Engineer: The target is a toxin from Gammaproteobacteria, with this sequence: MNRRYQLRQHAKDDLEQIWLYSAKQWGKAQANRYLSQLFHCLNQLADDPGLGTNREDLRPGYYSFSILQHRVFYLPNDTGIDVIAIIHQRMDVKSTNI

The starting antibody Fv has these heavy (HC) and light (LC) chains: VH: EVQLVQSGAEVKKPGASVKVSCKASGYTFTGYIDHWVRQAPGQGLEWIGGIVLEYDIAFYRRKFQGRVTMTADTSTSTVYMELSSLRSEDTAVYYCARRPLRYSRGIYWGQGTLVTVSS VL: DVQVTQSPSSLSASVGDRVTITCRSSESNSWRSLVLINSWYLHKPGKAPQLLIYEDSKRASGVPDRFSGSGSGTDFTLTISSLQPEDFATYYCQQTLFFLLTFGQGTKVEIK

Predicted structure:
């Protein structure tokens, strides 16, 4: 099992909505492929949490990293990362949204 | 607070179709998925499928693919499940259930609709 | 389709007993198991199912704290710490993979 990252419930909800949007736009098969790629990249980020950008401007200890068409917000920890949210890269992000 | 009210009981012959409605009353905010679940006599709960009103995307359990159609009327916050080519084993109580798409905090159930298929 | 197996299928218990029901998903070794969410329901004949536990371990509104859910991944447990007369019912786990739902076969809890 994937011990290098965990998903907060908000991030699970984000992934569900990403899948929905992708399925509406490009079909269920493409949505599944996109999520598979996203999770592959999350594994890589968990192996090297320093790849992201410090986001102290949002909250203490937060980092962000762009994966595909989305930005992942996370906290590094001793085993990898704690994924807080996954938001489309074109959306404005404020401390009240995270 | 969401309340779901389903259409009344139906008696059908084998080969016919049934269309069950489920109307949300009170608060009709978009951003839900509506599931359909049935229970045949002496059996457990069985998921049939669901529909996301906002996107008009439906998901069906493979067993029902080709016999079930789910539709929605967002202006009245009503969802429909139509099951065709009815068989005696389709006799069951059919439930609609609604949950928000964001923050899986709970689920609202309709009162159930008995569909009886008898020759 | 995900297969969900509940254990036991039935049990007999007395008021005050501790009851444990388990739920296991066939989905494993993939990112899908990371997004799997488990819920527990109580169901009595003639009534709609009643949500007890959502998001693996959170009690639904109005559910007594004798009910608890635990587990993650593919293995989940419902515990009733001290069985009450109103708790004799059939219990279902329900696993969610995004919009796909799968119910376990149910566990009937009967009075001894």
């Amino acid at each position: 099992m994937n011990r290098r990252y965990q998903l907060r419930q908000h991030a699970k909800d984000d992934l569900e909505q990403i899948w929905l949007y992708s399925a509406k736009q490009w079909g269920k098969a493409q949505a599944n492929r996109y999520l598979s790629q996203l999770f592959h990249c999350l594994n890589q980020l968990a192996d090297d949490p320093g790849l992201g950008t410090n986001r102290e401007d949002l909250r203490p200890g937060y980092y962000s990293f762009s994966i595909l068409q989305h930005r992942v917000f996370y906290l590094p920890n001793d085993t990898g990362i704690d994924v807080i949210a996954i938001i489309h890269q074109r959306m404005d992000v404020k401390s009240t949204n995270i | 607070e969401v309340q779901l009210v389903q259409s009344g009981a139906e008696v059908k012959k084998p080969g016919a179709s049934v269309k069950v409605s489920c109307k949300a009353s009170g608060y009709t905010f978009t951003g839900y998925i509506d599931h359909w679940v049935r229970q045949a006599p002496g059996q457990g709960l069985e998921w049939i499928g669901g529909i996301v009103l906002e996107y008009d995307i439906a998901f069906y359990r493979r067993k029902f693919q080709g016999r079930v159609t789910m539709t929605a009327d967002t202006s009245t916050s009503t969802v429909y499940m139509e099951l065709s080519s009815l068989r005696s084993e389709d006799t069951a109580v059919y439930y609609c259930a609604r949950r928000p798409l964001r923050y899986s905090r709970g689920i609202y159930w309709g009162q159930g609709t008995l569909v009886t298929v008898s020759s | 389709d995900v297969q969900v197996t509940q254990s036991p299928s039935s049990l007999s218990a007395s008021v005050g007993d501790r009851v444990t029901i388990t739920c296991r998903s066939s989905e494993s070794n993939s990112w899908r198991s990371l997004v799997l969410i488990n819920s527990w329901y109580l169901h009595k004949p003639g009534k709609a199912p009643q949500l007890l536990i959502y998001e693996d371990s959170k009690r639904a509104s109005g559910v007594p704290d004798r009910f608890s859910g635990s587990g993650s991944g593919t293995d989940f447990t419902l515990t009733i710490s001290s069985l009450q007369p109103e708790d004799f019912a059939t219990y279902y786990c329900q696993q969610t993979l995004f919009f796909l739902l799968t119910f376990g076969q149910g566990t009937k809890v009967e009075i001894k």

Analyst: Every structure and every effect on binding discussed here is computed, not measured.

Engineer: Numbering sequentially along each chain, what happens with HC R99->Y / LC W31->F?

Analyst: This variant is much less likely to bind, by the model. In the starting design, HC R99 forms a salt bridge with target E16, while LC W31 rests against target L35 and F39 and hydrogen-bonds to S36. The variant cannot be placed reliably on the target, so its contacts are unknown, and this pair alone cannot show which mutation is responsible.

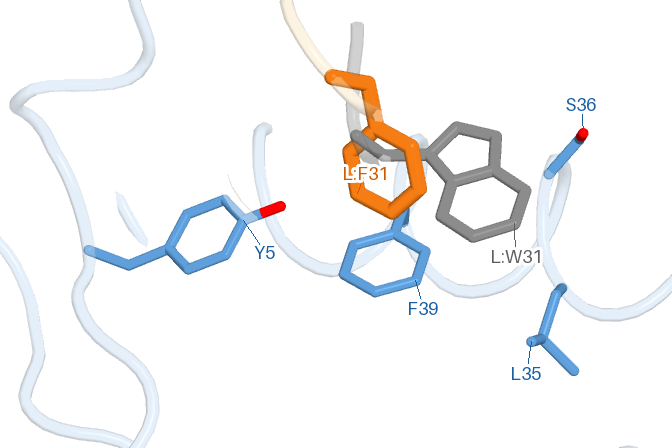
LC W31->F, laid onto the starting pose near target Y5, L35, S36 and F39, with the old side chain gray, the new one orange and target residues blue. These views use one predicted model apiece and draw its polar contacts as dashes; only those that persist from model to model count as bonds in the text.

Engineer: What about LC F98->L?

Analyst: It is predicted to improve binding, and it gives the new working design. Leucine keeps the phenylalanine's contacts with target E16, W19 and L35, giving up only L15. A smaller hydrophobic side chain may settle more comfortably against this helical surface, even though it touches less of it.

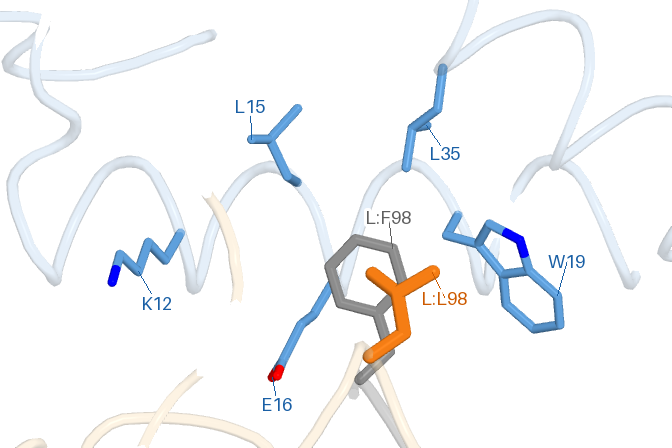
LC F98->L beside target K12, L15, E16, W19 and L35.

Engineer: On that background, how does HC F59->E / LC F99->Y fare?

Analyst: The pair is predicted to be harmless, but brings no gain and is not kept. HC 59 trades packing against target W19 and K28 for a salt bridge with K28. The tyrosine at LC 99 keeps target W19, loses L20 and makes a backbone hydrogen bond with E16. The new polar contacts may roughly repay the lost packing.

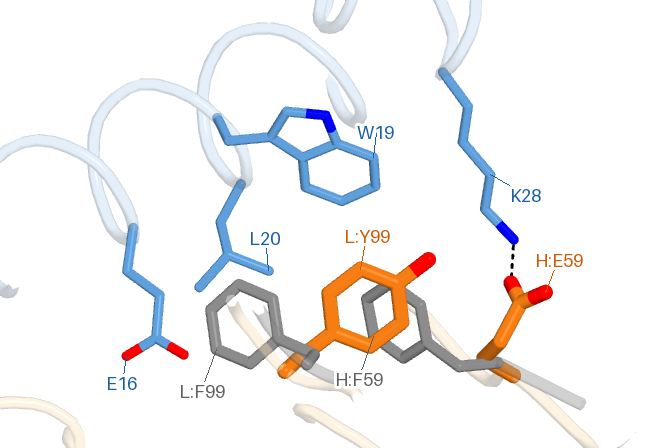
HC F59->E / LC F99->Y with target E16, W19, L20 and K28.

Engineer: And LC V35->Q / LC L98->M?

Analyst: Affinity is expected to stay about level, so the working design stands. LC 35 leaves target F39, and its glutamine lies against L7 and hydrogen-bonds to the backbone of Y5 and L7. Methionine at LC 98 touches the same target residues as leucine, as suits another flexible hydrophobic side chain.

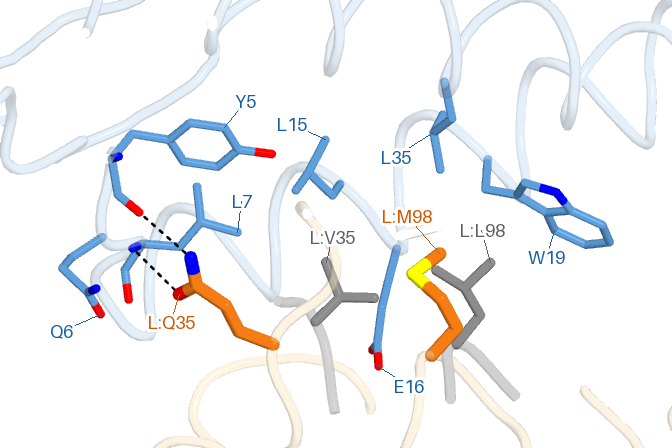
LC V35->Q / LC L98->M near target Y5, L7, E16, W19 and L35.

Engineer: What does LC I37->E do?

Analyst: By the model, binding is about as likely as before, and isoleucine stays. It only grazes target Q9, K12 and E16, whereas glutamate hydrogen-bonds to Q9 and lies against K12. LC L98 meanwhile loses target E16. The cost of stripping water from a charged group may offset the new bond.

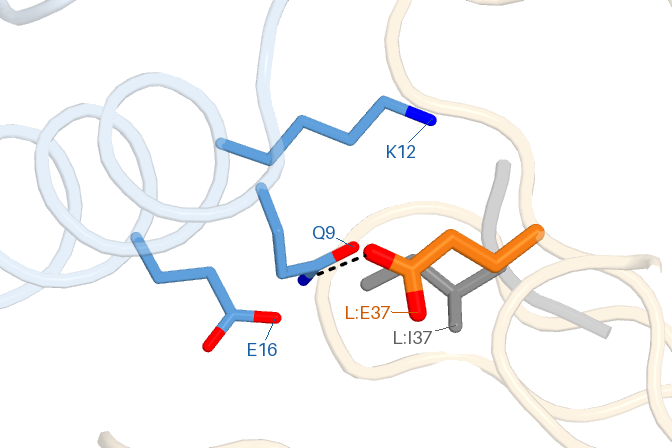
LC I37->E among target Q9, K12 and E16.

Engineer: How about LC F99->L?

Analyst: This mutation is predicted to be harmless, though it is not adopted. Leucine reaches target E16, W19 and L20 just as phenylalanine does, which suggests that this patch does not require an aromatic ring.

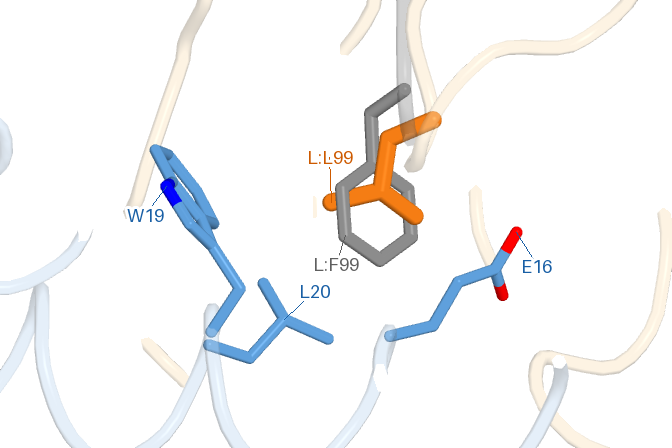
LC F99->L facing target E16, W19 and L20.

Engineer: What does HC R99->Y do alone?

Analyst: It is predicted to impair binding severely, so it could account for the earlier result with LC W31->F. In the working design the arginine only brushes target E16, and tyrosine finds no stable contact. That hardly explains so large a loss. The ring may fit poorly at the base of the HC loop, or positive charge may matter near this acidic surface.

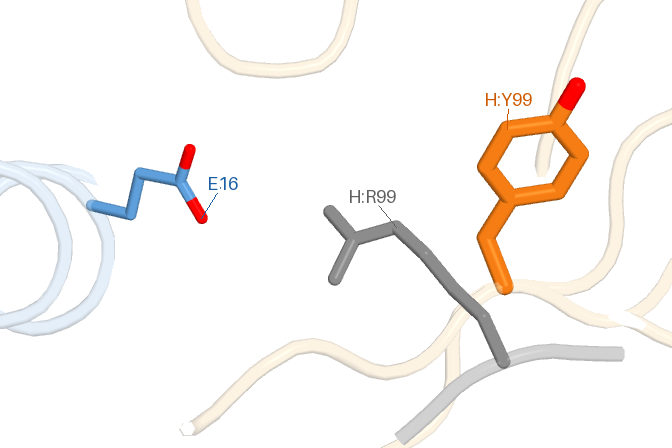
HC R99->Y near target E16.

Engineer: What comes of LC L34->I / LC I37->Y?

Analyst: The pair is expected to reduce affinity sharply and is dropped. LC 34 keeps target Y5 but exchanges F39 for L7. The tyrosine at LC 37 hydrogen-bonds to target E16, which LC L98 no longer touches. Either the altered branching or the bulky ring could disturb the loop, but the two are not separated here.

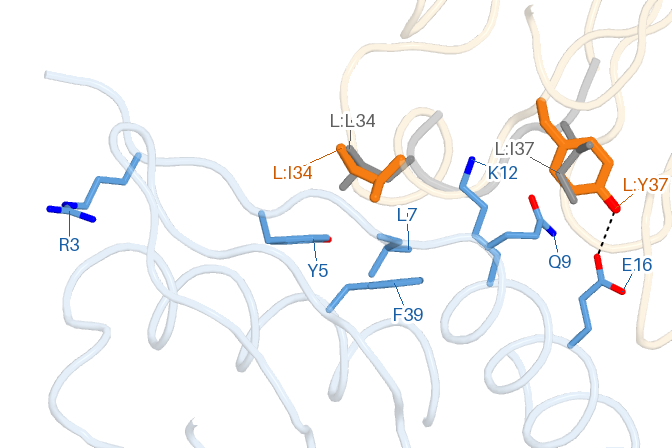
LC L34->I / LC I37->Y with target Y5, L7, Q9, K12, E16 and F39.

Engineer: And HC A58->T / LC L34->S?

Analyst: This variant is more likely to bind, by the model, and both mutations enter the working design. HC 58 keeps its backbone hydrogen bond with target K28. Serine at LC 34 gives up target F39 but stays against Y5 and adds a hydrogen bond to it. The visible change is mainly at LC 34, although neither mutation can take the credit alone.

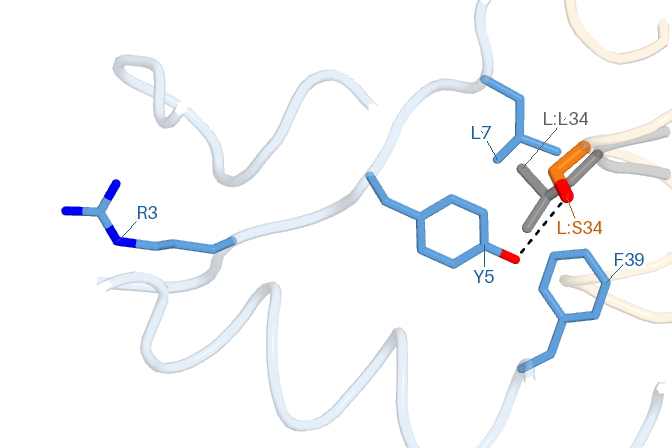
LC L34->S beside target R3, Y5, L7 and F39.

Engineer: From there, what about HC D56->S / LC S34->I?

Analyst: That is predicted to be harmful and is set aside. HC 56 has no lasting target contact in either form. Isoleucine at LC 34 touches target Y5 and L7 but loses the hydrogen bond. Both variants with isoleucine here fare poorly, hinting at an awkward fit, though each carries a second mutation.

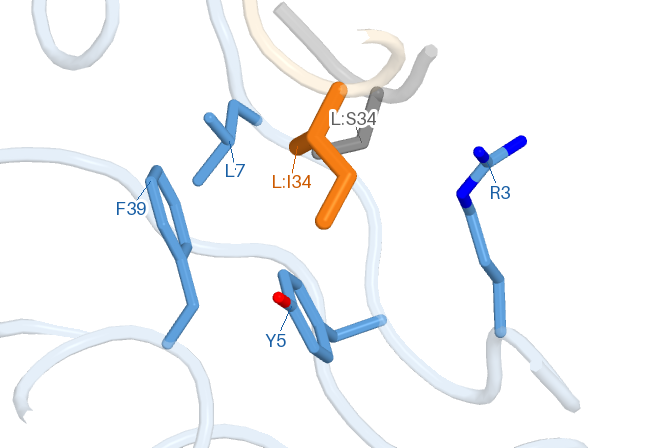
LC S34->I beside target R3, Y5, L7 and F39.

Engineer: How does HC Y103->S / LC S30->P turn out?

Analyst: Predicted binding hardly moves, and neither is kept. HC Y103 has only a glancing contact with target D13, which serine loses. LC 30 skims target Y5 before and after, with proline also brushing M1. Both positions appear peripheral.

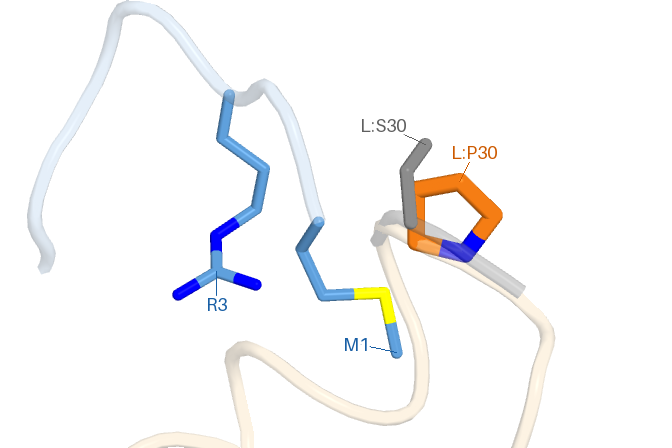
LC S30->P near target M1 and R3.

Engineer: What about HC R102->Q / LC L36->G?

Analyst: Together they are predicted to be very harmful, so the working design is unchanged. HC R102 lies against target Q17, while glutamine holds no steady contact. LC 36 keeps its backbone hydrogen bond with target K12, but the binder shifts and HC I57 loses target A23. Losing the arginine's reach and charge, or loosening the LC loop with glycine, could be responsible.

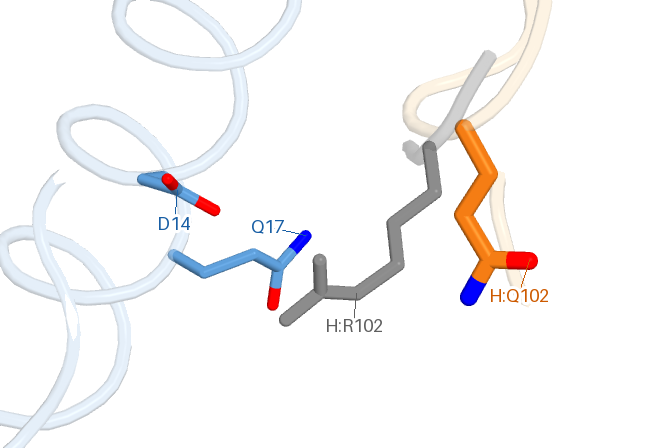
HC R102->Q with target D14 and Q17.

Engineer: What is the effect of HC S104->K?

Analyst: It is expected to leave affinity much the same, and serine stays. Lysine turns faint contacts with target D13 and E16 into salt bridges with both. However, HC R99 loses the bridge to E16 that it has in this working design, so one positive group may simply be displacing another.

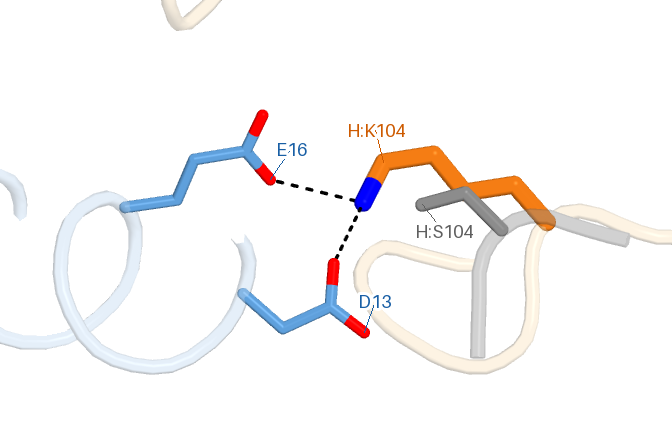
HC S104->K facing target D13 and E16.

Engineer: And LC S34->A?

Analyst: Alanine is predicted to be harmless, without displacing serine from the working design. It sits against target R3 and Y5 and lacks the hydrogen bond to Y5. That bond therefore looks dispensable, and small size may be what suits this position.

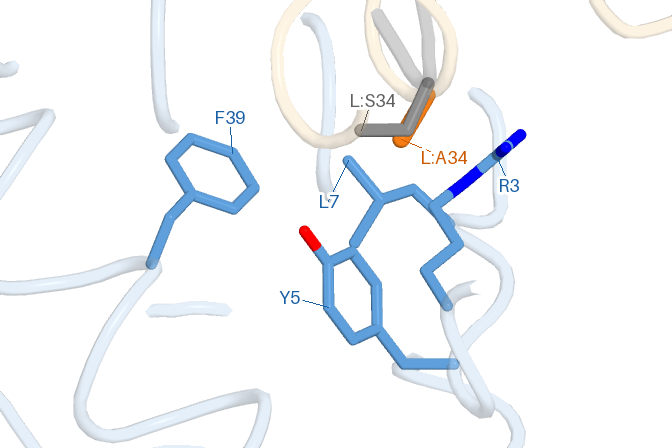
LC S34->A beside target R3, Y5, L7 and F39.

Engineer: What happens with LC V35->L / LC N38->I?

Analyst: The pair is expected to enhance affinity, and both are carried forward. Valine at LC 35 touches only target F39, while the longer leucine also reaches K12 and L15, plausibly filling space between the helices. HC L101 gains a backbone hydrogen bond with target Q17, and HC R99 loses its salt bridge with E16. LC 38 makes no steady target contact either way, but it could shape the loop, so the credit cannot be assigned.

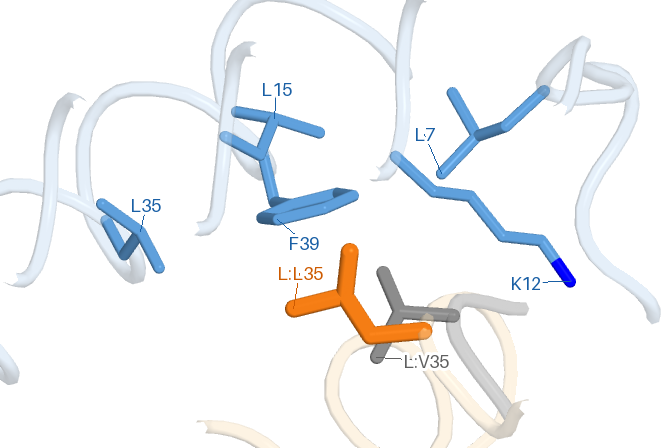
LC V35->L among target L7, K12, L15, L35 and F39.

Engineer: How does LC S33->E / LC L98->F do?

Analyst: It is predicted to impair binding and is not kept. LC 33 goes from grazing target R3 to a salt bridge with it, and phenylalanine at LC 98 regains target L15. Elsewhere, HC L101 loses its bond to target Q17 and HC R102 its salt bridge with D13. The result agrees with the earlier preference for leucine at LC 98.

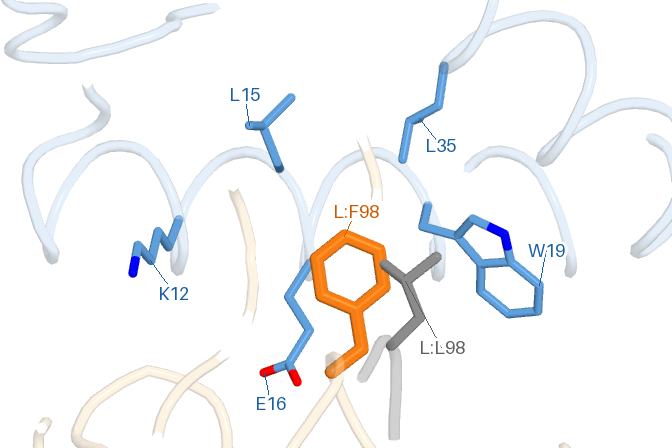
LC L98->F beside target K12, L15, E16, W19 and L35.

Engineer: What about HC S104->R / LC I37->Q?

Analyst: By the model, this variant is about equally likely to bind, so the working design holds. Neither side chain at HC 104 engages the target steadily. LC 37 swaps packing against target K12 for a hydrogen bond to Q9, while LC L36 loses its backbone bond with K12. Gains and losses seem to balance.

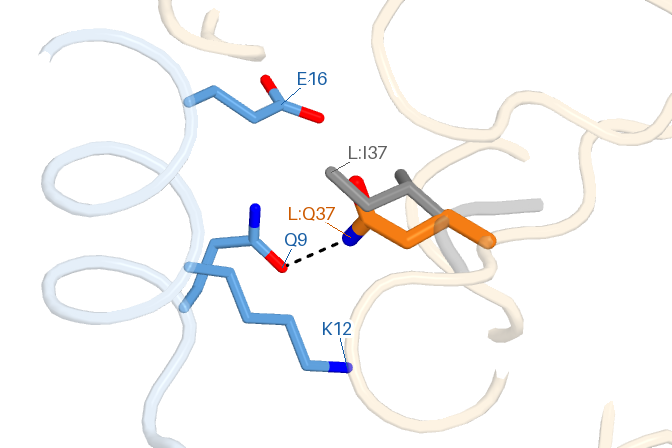
LC I37->Q among target Q9, K12 and E16.

Engineer: And LC S33->E / LC F99->Y?

Analyst: These are predicted to be harmless, and neither is adopted. This time the glutamate, like serine, merely brushes target R3. The tyrosine keeps target W19 but loses E16 and L20. Since LC S33->E is tolerated here, LC L98->F is the likelier cause of the loss when those two are paired.

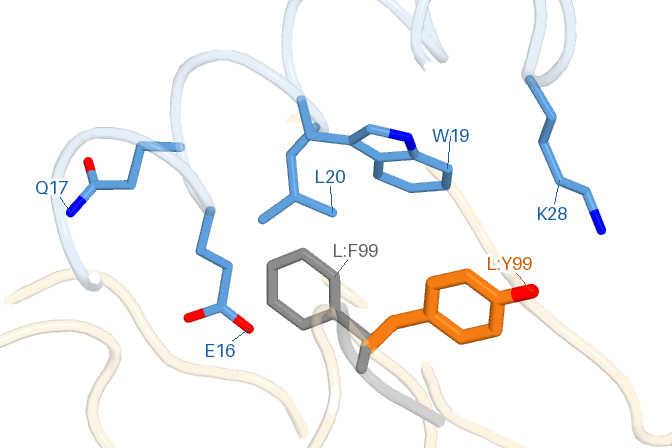
LC F99->Y with target E16, Q17, W19, L20 and K28.

Engineer: Which design comes out best overall?

Analyst: The one carrying HC A58->T / LC L34->S / LC V35->L / LC N38->I / LC F98->L. By the model, it is far more likely to bind than the starting design, and its interface is predicted with confidence.

Its sequence is: VH: EVQLVQSGAEVKKPGASVKVSCKASGYTFTGYIDHWVRQAPGQGLEWIGGIVLEYDITFYRRKFQGRVTMTADTSTSTVYMELSSLRSEDTAVYYCARRPLRYSRGIYWGQGTLVTVSS VL: DVQVTQSPSSLSASVGDRVTITCRSSESNSWRSSLLIISWYLHKPGKAPQLLIYEDSKRASGVPDRFSGSGSGTDFTLTISSLQPEDFATYYCQQTLLFLLTFGQGTKVEIK

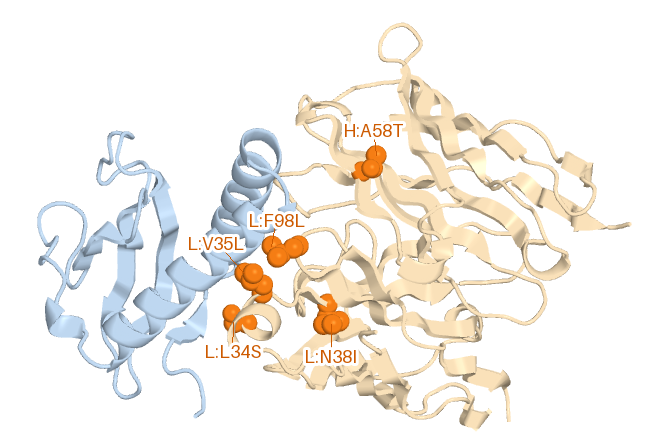
The whole final complex, with the target pale blue, the binder pale orange and the side chains that differ from the start as orange spheres.

Engineer: So what does this target want from a binder?

Analyst: The predictions favor well-fitted hydrophobic side chains along its helices. LC L98 and LC F99 cover target E16 and W19, with leucine preferred over phenylalanine at LC 98 and either accepted at LC 99. LC W31 and LC L35 share target F39, and the leucine extends to K12 and L15. HC V52, Y55, I57 and F59 cover the target's W19, L20, A23, K24 and K28. Beside target Y5, a small residue such as serine or alanine is favored at LC 34.

They also favor keeping arginine at HC 102, which pairs with target D13 and D14, and at HC 99, even without a lasting salt bridge. Backbone hydrogen bonds link HC T58, HC L101 and LC L36 to target K28, Q17 and K12, respectively. Extra polar contacts from HC 59, HC 104 or LC 37 bring no predicted gain.

The clearest thing to avoid is tyrosine at HC 99. The predictions also count against isoleucine at LC 34, tyrosine at LC 37, glutamine at HC 102 and glycine at LC 36, though each of those appears only alongside another mutation.